Engineer: The target is a maleylpyruvate isomerase family mycothiol-dependent enzyme from Nocardiaceae.

Target sequence: MDTPQLLSALRTQGDLLADTPTETLAEPVPTVPEWTVEHVLRHTGKVHLWVAAALRSDPQTPPSEIRRIGDMPRGPECVAAYRAALDLVLAEFDRLGADRIVPTMVGPAPVAWWVRRQAHEVAVHRIDVSDAISAGGGPDVPSLDPQVAADGVDEWVSVFLARLADAGRMPETVNGHSIHLHGTDAVAAEWYLEFDGGTVAVTREHRKGDVALRGSAQELLLTLWRRRPLDGLDVVGDAAVARALLGAAAL

Starting minibinder: MKSFEEKFFKILFFYLNFPGEILKNRDSIISLLRNDYGMTDDQIRELIRFLFDMLDFDEELFEKFIE

Co-folded model of the target and the binder:
């Protein structure tokens, strides 16, 4: 997806978070026992305030020296504060060109890197809030756009999985094995992962691995982020390889 | 400092989307930071405090984690 499309996805998912009913703030998040809906809004708002500060910073600014622009209140006021934090970071994205270099979690990179990161972080946390509300007897969880979810899977594979390998956290049980990821509801939503010597090679192809994980792009994304169980996917082949990778992704 | 920055953000990058997993993996995380990244106890405390503040974890959870 291009940067304007990812920015639109961020607005859509951020608006859903900002429209969170105040009466739901105490609902526990099923997949994060330490969190209620209030905690998710405060966390996501803090990230927006921190990203806004990064976007205002010189590219050489050490990320550990970046301080978020303000804080998040407790209680019902956190909903309006989340809206304000979202509006602030969106205004910074609108002010800056997508190619301007800023500090990021992976070093100096274009503003477009933050747009992609924020779109997928907010989408996953919107699922967290929706899961909590649904578990509390509220509406069914709204779906993600399949193309947005597929881009999130690509980010997980190309960014987060690479960081697992770099951290030396790849389990020995995946070495010499391969995993095929297939999102069935989005165009070209396929990744072939080959593990060798604690590294991973990634290609965008339809290829039989030792295990295949097949389902909607949303179910793939949420399984990779440990929001859904593996048995929600069509798992073909050696499921122990898939479980070993998902266990390691918890670093 | 640059090495510290790189290590700091590797940990932050993983856990902004995995808040429950950081608590489950306390010993593994502390070992990684101390033994593989060569961080001092003060550097570990600073990193974890920043991460827990961002995750909206309270002071009690933080103190238990770094004990």

All structures and binding effects here are computed, not measured.

What does p.Asn17Glu do in the binder's first helix?

Analyst: Predicted affinity is about the same, so the starting design remains the current lead. A hydrogen bond to target Arg117 becomes a salt bridge, but the new carboxylate also sits near target Glu121. Attraction and repulsion may cancel.

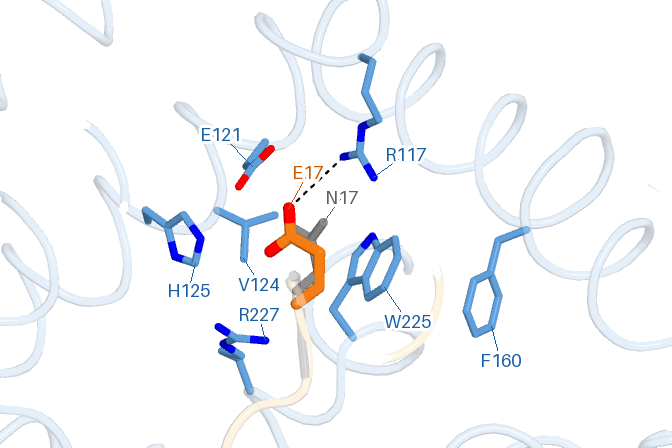
Position 17 with p.Asn17Glu near Arg117 and Glu121, with the old side chain gray, the new orange and target residues blue. Here and below, any dashes link polar atoms that lie close in one sampled model; the text follows the consensus of the predictions, so the two can differ.

Engineer: What about p.Pro19Tyr and p.Leu23Asn in helix 2, with p.Met54Tyr in helix 4?

Analyst: This candidate underperforms in silico. Pro19 packs against target Val32 and Trp35, and Leu23 against Glu34, whereas their replacements only graze the surface. Tyr54 gains a hydrogen bond to target Arg68 but loses Val47. Poorer packing may outweigh that bond.

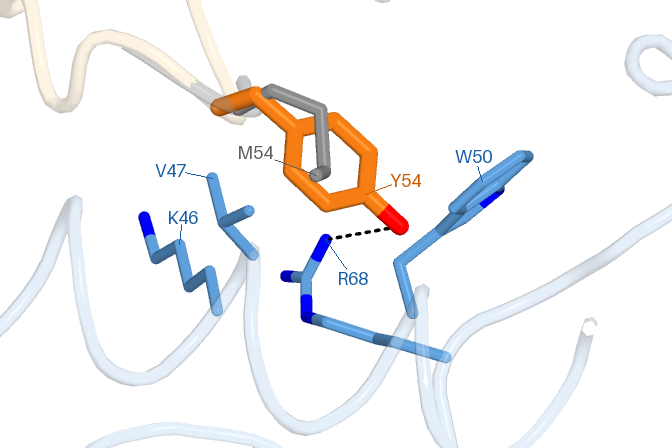
The p.Met54Tyr change beside target Lys46, Val47, Trp50 and Arg68.

Engineer: And p.Phe13Val and p.Phe14Met in helix 1, plus p.Asp56Trp in the loop after helix 4?

Analyst: The calculation strongly disfavors them and yields no reliable binding arrangement. In the current lead, both phenylalanines cover nonpolar target surface, and Asp56 forms salt bridges with target Arg42 and Lys46. Any of the three changes could be responsible.

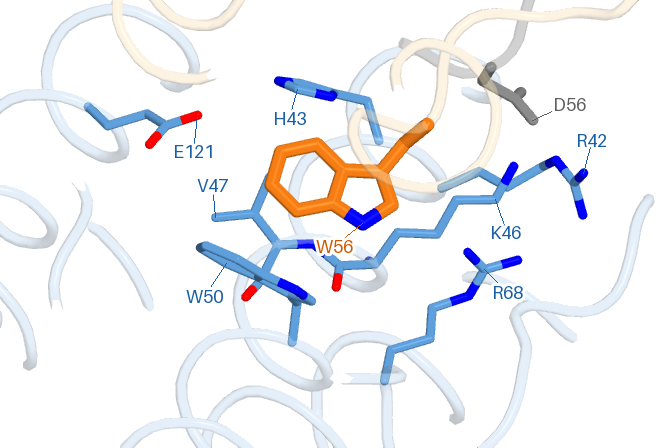
The p.Asp56Trp variant overlaid on the earlier pose, near target Arg42, His43 and Lys46.

Engineer: How about p.Leu16Phe and p.Asn17Thr in helix 1, with p.Leu32Met in helix 3?

Analyst: Together they are predicted to boost binding, and this becomes the current lead. Phe16 retains the backbone hydrogen bond to target His125, adds one to His43, and packs against His43 and Val47. Thr17 still hydrogen-bonds to target Arg117 while reaching Val124. Met32 meets target Arg169, where leucine had no stable contact. Fuller packing plausibly helps, though no change can be credited alone.

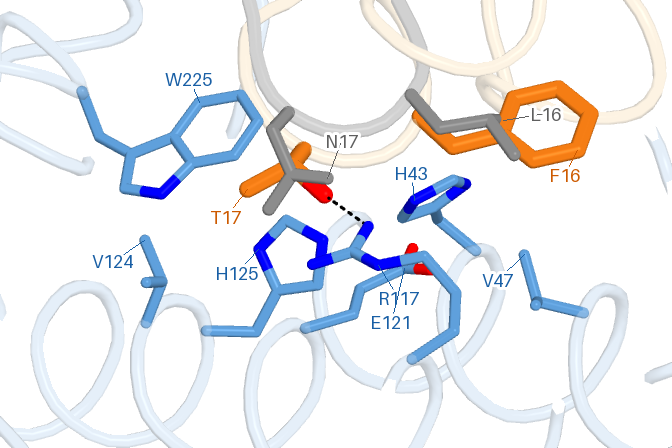
The p.Leu16Phe and p.Asn17Thr changes among target His43, Val47, Arg117 and Val124.

Engineer: What happens with p.Phe14Asn, p.Asp56Tyr and p.Phe57His?

Analyst: Predicted affinity is far lower, and the placement is too uncertain to read. The candidate gives up Phe14, nestled against target Phe160 and Trp225, the charge of Asp56, and Phe57, which rests on target Glu34 and Trp35. Both hydrophobic and electrostatic losses may contribute.

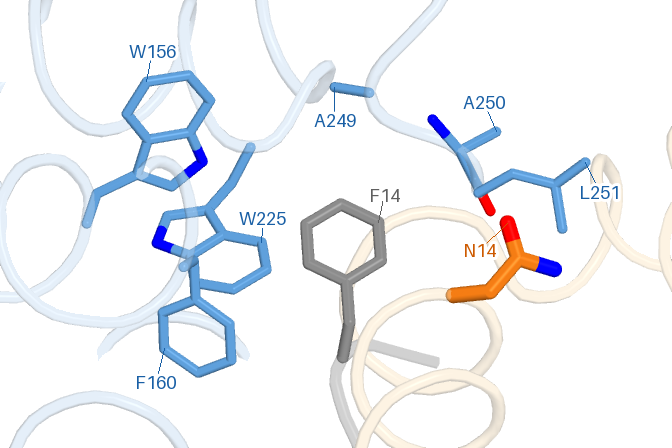
The p.Phe14Asn variant superimposed on the earlier pose, near target Phe160 and Trp225.

Engineer: What does p.Phe9Arg do in helix 1?

Analyst: It is roughly neutral in silico and isn't kept. Arginine, with its long aliphatic stem, still lies against target Pro63 and Met105, while binder Phe8 takes over the Ser64 contact. An aromatic ring seems optional here.

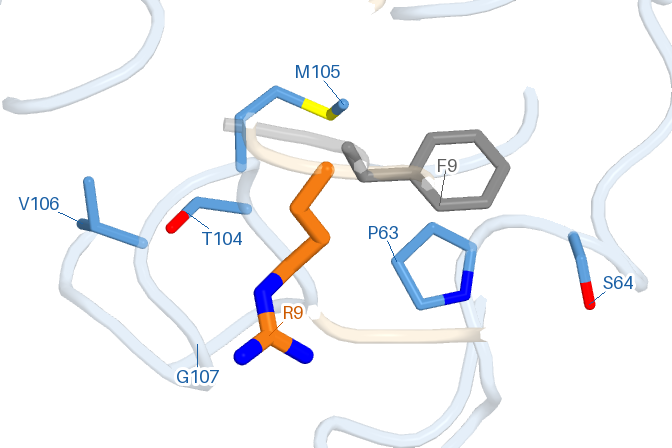
The p.Phe9Arg change beside target Pro63, Ser64 and Met105.

Engineer: And p.Phe13Ile, p.Phe16Lys and p.Pro19Leu?

Analyst: They are predicted to diminish binding sharply. Ile13 touches target Phe160 instead of Met105, Trp113 and Arg117. Lys16 pairs with target Glu121, but approaches the positive Arg117 and loses phenylalanine's packing and backbone bonds. Leu19 preserves proline's contacts, so I suspect the helix 1 changes more.

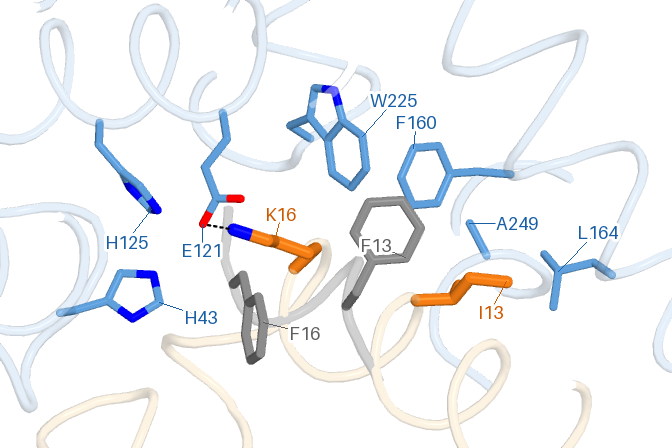
The p.Phe16Lys and p.Phe13Ile changes near target His43, Glu121 and Phe160, with the old binder overlaid on the new pose.

Engineer: What about p.Asp36Gln in helix 3?

Analyst: Predicted binding hardly moves, and the current lead stays. A salt bridge with target Arg169 gives way to a hydrogen bond with the backbone of Ala167, apparently an even trade.

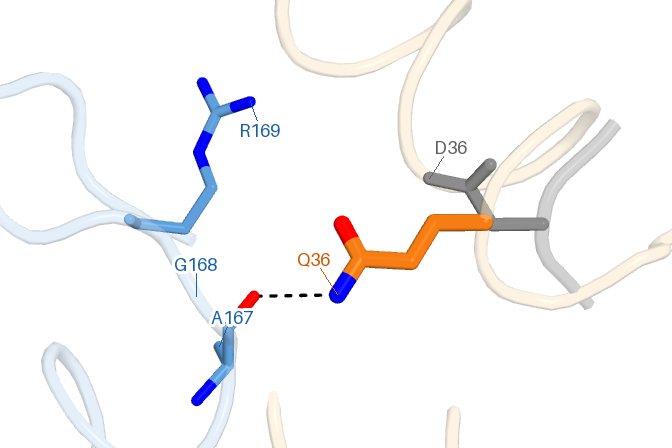
The p.Asp36Gln change beside target Ala167 and Arg169.

Engineer: How do p.Met54Leu, p.Leu55Ser and p.Phe57His fare, around the end of helix 4?

Analyst: They underperform badly in silico. The backbone bonds to target His43 and Trp35 survive, but Leu54 misses Val47, and His57 lacks phenylalanine's hold on Glu34 and Trp35. Binder Leu23 also leaves target Glu34. This suggests that backbone bonds need side-chain packing around them.

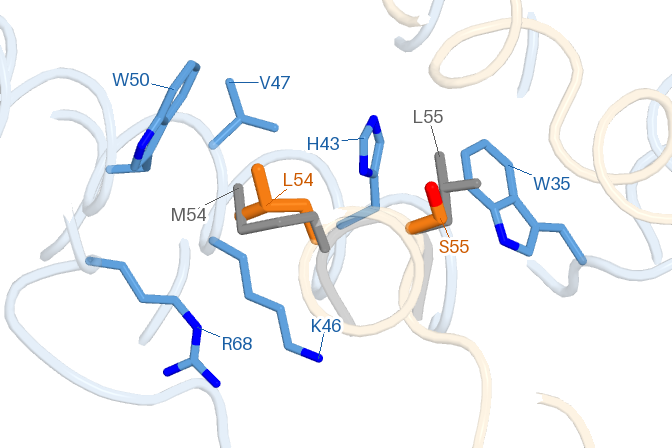
The p.Met54Leu and p.Leu55Ser changes near target Trp35, His43 and Val47.

Engineer: And p.Pro19Ala, p.Asp53Asn and p.Phe57Lys?

Analyst: This set is heavily disfavored by the calculation, with no trustworthy pose. Pro19 and Phe57 both lean on target Trp35 in the current lead, and Asp53 forms salt bridges with target Lys46 and Arg68. Removing packing while making the binder more positive near these basic residues could explain it.

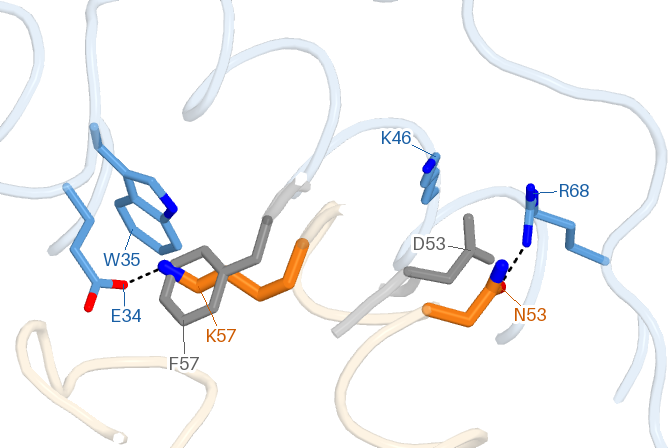
The p.Asp53Asn and p.Phe57Lys changes with target Glu34, Trp35, Lys46 and Arg68.

Engineer: What about p.Lys2Leu, at the binder's N-terminus?

Analyst: Predicted affinity is essentially unchanged, so it isn't adopted. Neither side chain makes lasting contact with the target.

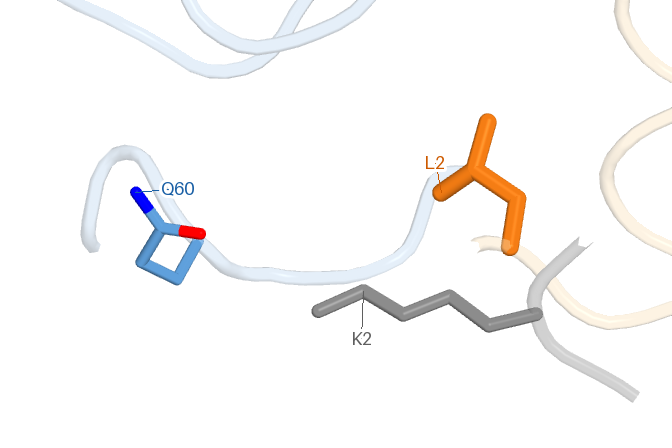
The p.Lys2Leu change with target Gln60.

Engineer: What comes of p.Tyr15Gln in helix 1, p.Ser28Ala in helix 3, and p.Asp56Leu?

Analyst: Predicted affinity drops steeply. Gln15 only brushes target Leu251, which tyrosine packs against, and Ala28 loses already marginal contacts. Leu56 fits against target Arg42 and Lys46 but cannot form salt bridges. Every candidate lacking Asp56 has fared poorly, suggesting its charge matters, although each carries other changes.

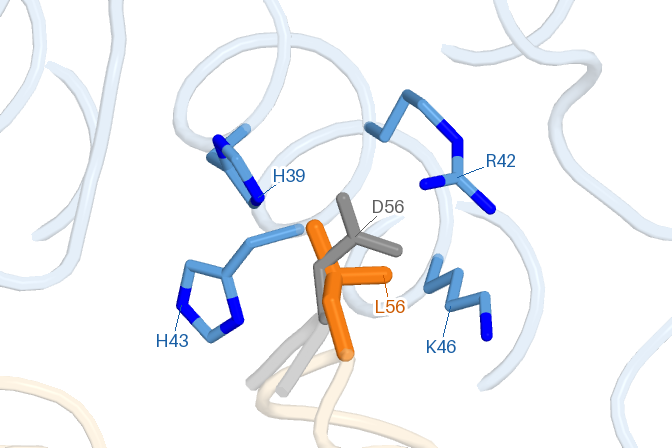
The p.Asp56Leu change among target His39, Arg42, His43 and Lys46.

Engineer: And p.Phe18Asn, in the loop between helices 1 and 2?

Analyst: It is favored by the calculation and becomes the current lead. Asparagine keeps the contact with target Trp225 but drops Arg226 and Ala250, so local contacts don't explain the gain. Elsewhere, binder Phe9 and Phe13 reach target Trp50, and binder Glu6 meets target Gly107. Perhaps the smaller residue lets helix 1 settle differently.

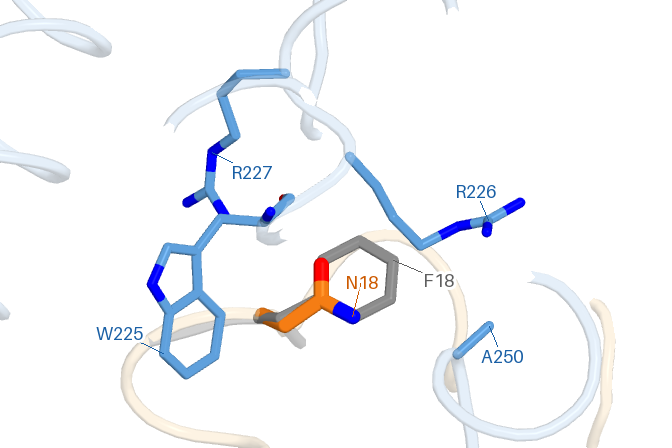
The p.Phe18Asn change beside target Trp225, Arg226 and Ala250.

Engineer: What does p.Leu55Tyr do in helix 4?

Analyst: It is predicted to diminish binding. Both residues make the same backbone bond to target Trp35, so the cause isn't evident locally. The bulkier ring may act indirectly, since binder Glu6 loses target Val106 and Gly107, and binder Phe9 loses target Trp50.

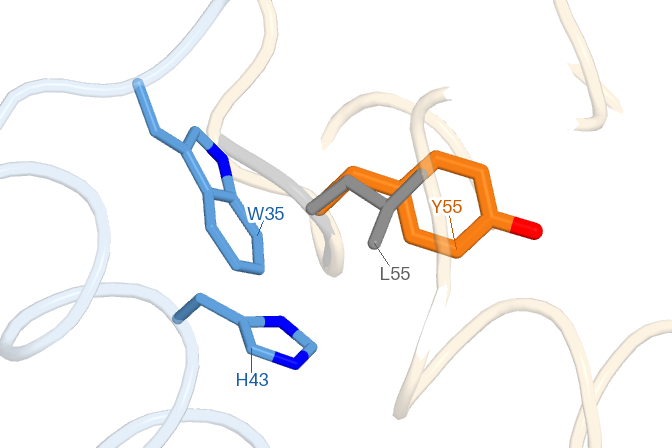
The p.Leu55Tyr change near target Trp35 and His43.

Engineer: How about p.Glu6Asp, p.Phe9Arg and p.Phe13Leu, all in helix 1?

Analyst: The candidate performs on a par with the current lead in silico, without replacing it. The shorter Asp6 loses contact with the target. Arg9 and Leu13 both leave target Trp50 but keep Met105. Binder Phe16 picks up that tryptophan, which may compensate.

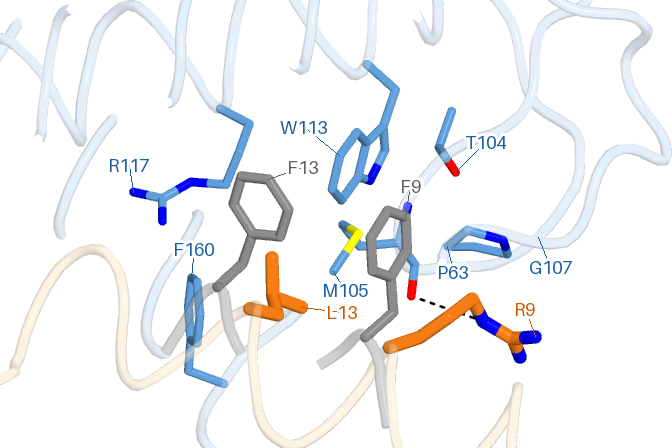
The p.Phe13Leu and p.Phe9Arg changes near target Pro63, Met105, Trp113 and Arg117.

Engineer: And p.Phe16Ser, p.Thr17Met and p.Asp53Glu?

Analyst: Predicted affinity is lower. Ser16 hydrogen-bonds to target His43 and Glu121 but gives up the ring's packing on His43 and Val47. Met17 loses threonine's hydrogen bond to target Arg117. Glu53 preserves the salt bridge to target Arg68, making the first two changes likelier causes.

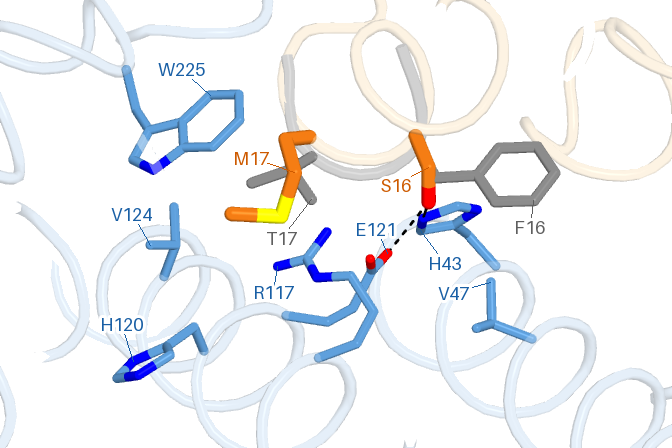
The p.Thr17Met and p.Phe16Ser changes among target His43, Val47, Arg117 and Glu121.

Engineer: What about p.Glu6Lys and p.Phe9Pro, with p.Ile29Val in helix 3?

Analyst: The calculation is largely indifferent, and they aren't carried forward. All three positions lose their target contacts, including Ile29's with Leu251. They appear dispensable, though new contacts, such as binder Phe16 on target Trp50, may offset the losses.

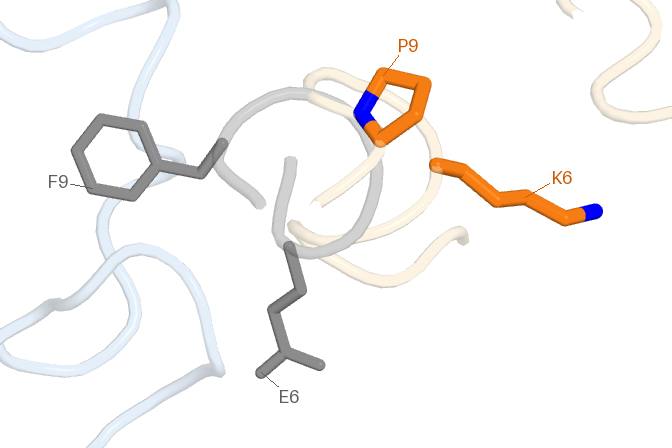
The p.Phe9Pro and p.Glu6Lys changes, with the old binder overlaid on the new pose and no target residue near enough to show.

Engineer: And p.Phe13Leu by itself?

Analyst: Predicted binding stays about level, so phenylalanine remains. Leucine keeps target Met105 and Arg117, exchanging Val47, Trp50 and Trp114 for Trp113 and Phe160. This site seems to accept either hydrophobic shape. The beta-branched valine and isoleucine appear only in combinations, so their own effect is unresolved.

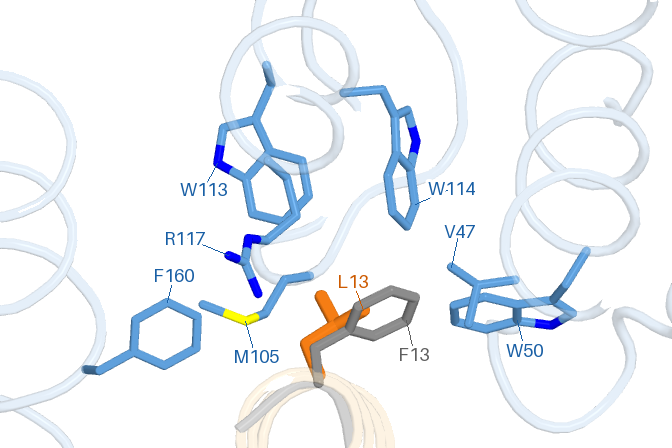
The p.Phe13Leu change among target Trp50, Met105, Trp113, Arg117 and Phe160.

Engineer: Which design comes out best overall?

Analyst: The one carrying p.Leu16Phe, p.Asn17Thr, p.Phe18Asn and p.Leu32Met. It outperforms the starting design in silico, with a confidently modelled interface.

Final sequence: MKSFEEKFFKILFFYFTNPGEILKNRDSIISMLRNDYGMTDDQIRELIRFLFDMLDFDEELFEKFIE

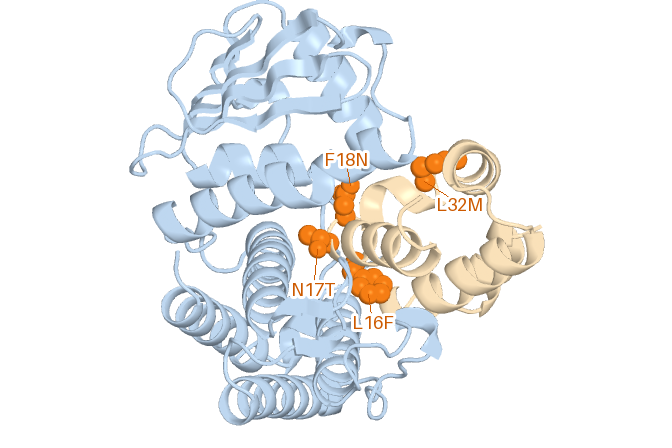
The final complex, with the target pale blue, the binder pale orange and side chains that differ from the start as orange spheres.

Engineer: What does this target want from a binder?

Analyst: The predictions favor a hydrophobic stretch in helix 1: phenylalanine or leucine at 13 against target Met105 and Arg117, Phe14 against Phe160 and Trp225, Tyr15 against Leu251, and Phe16 against His43 and Val47. Next come a small hydrogen-bonding residue at 17, facing target Arg117, and asparagine rather than phenylalanine at 18.

They also favor binder Pro19 and Phe57 on target Trp35, Met54 across target Val47 and Trp50, and acidic residues at 53 and 56 facing target Arg68, Arg42 and Lys46. Binder positions 2, 6, 9, 29 and 36 look tolerant.

The changes to avoid are tyrosine at 55, loss of the charge at 56, and polar replacements at 14, 16 or 57. Only the first is isolated by a single change; the others are inferred from combinations.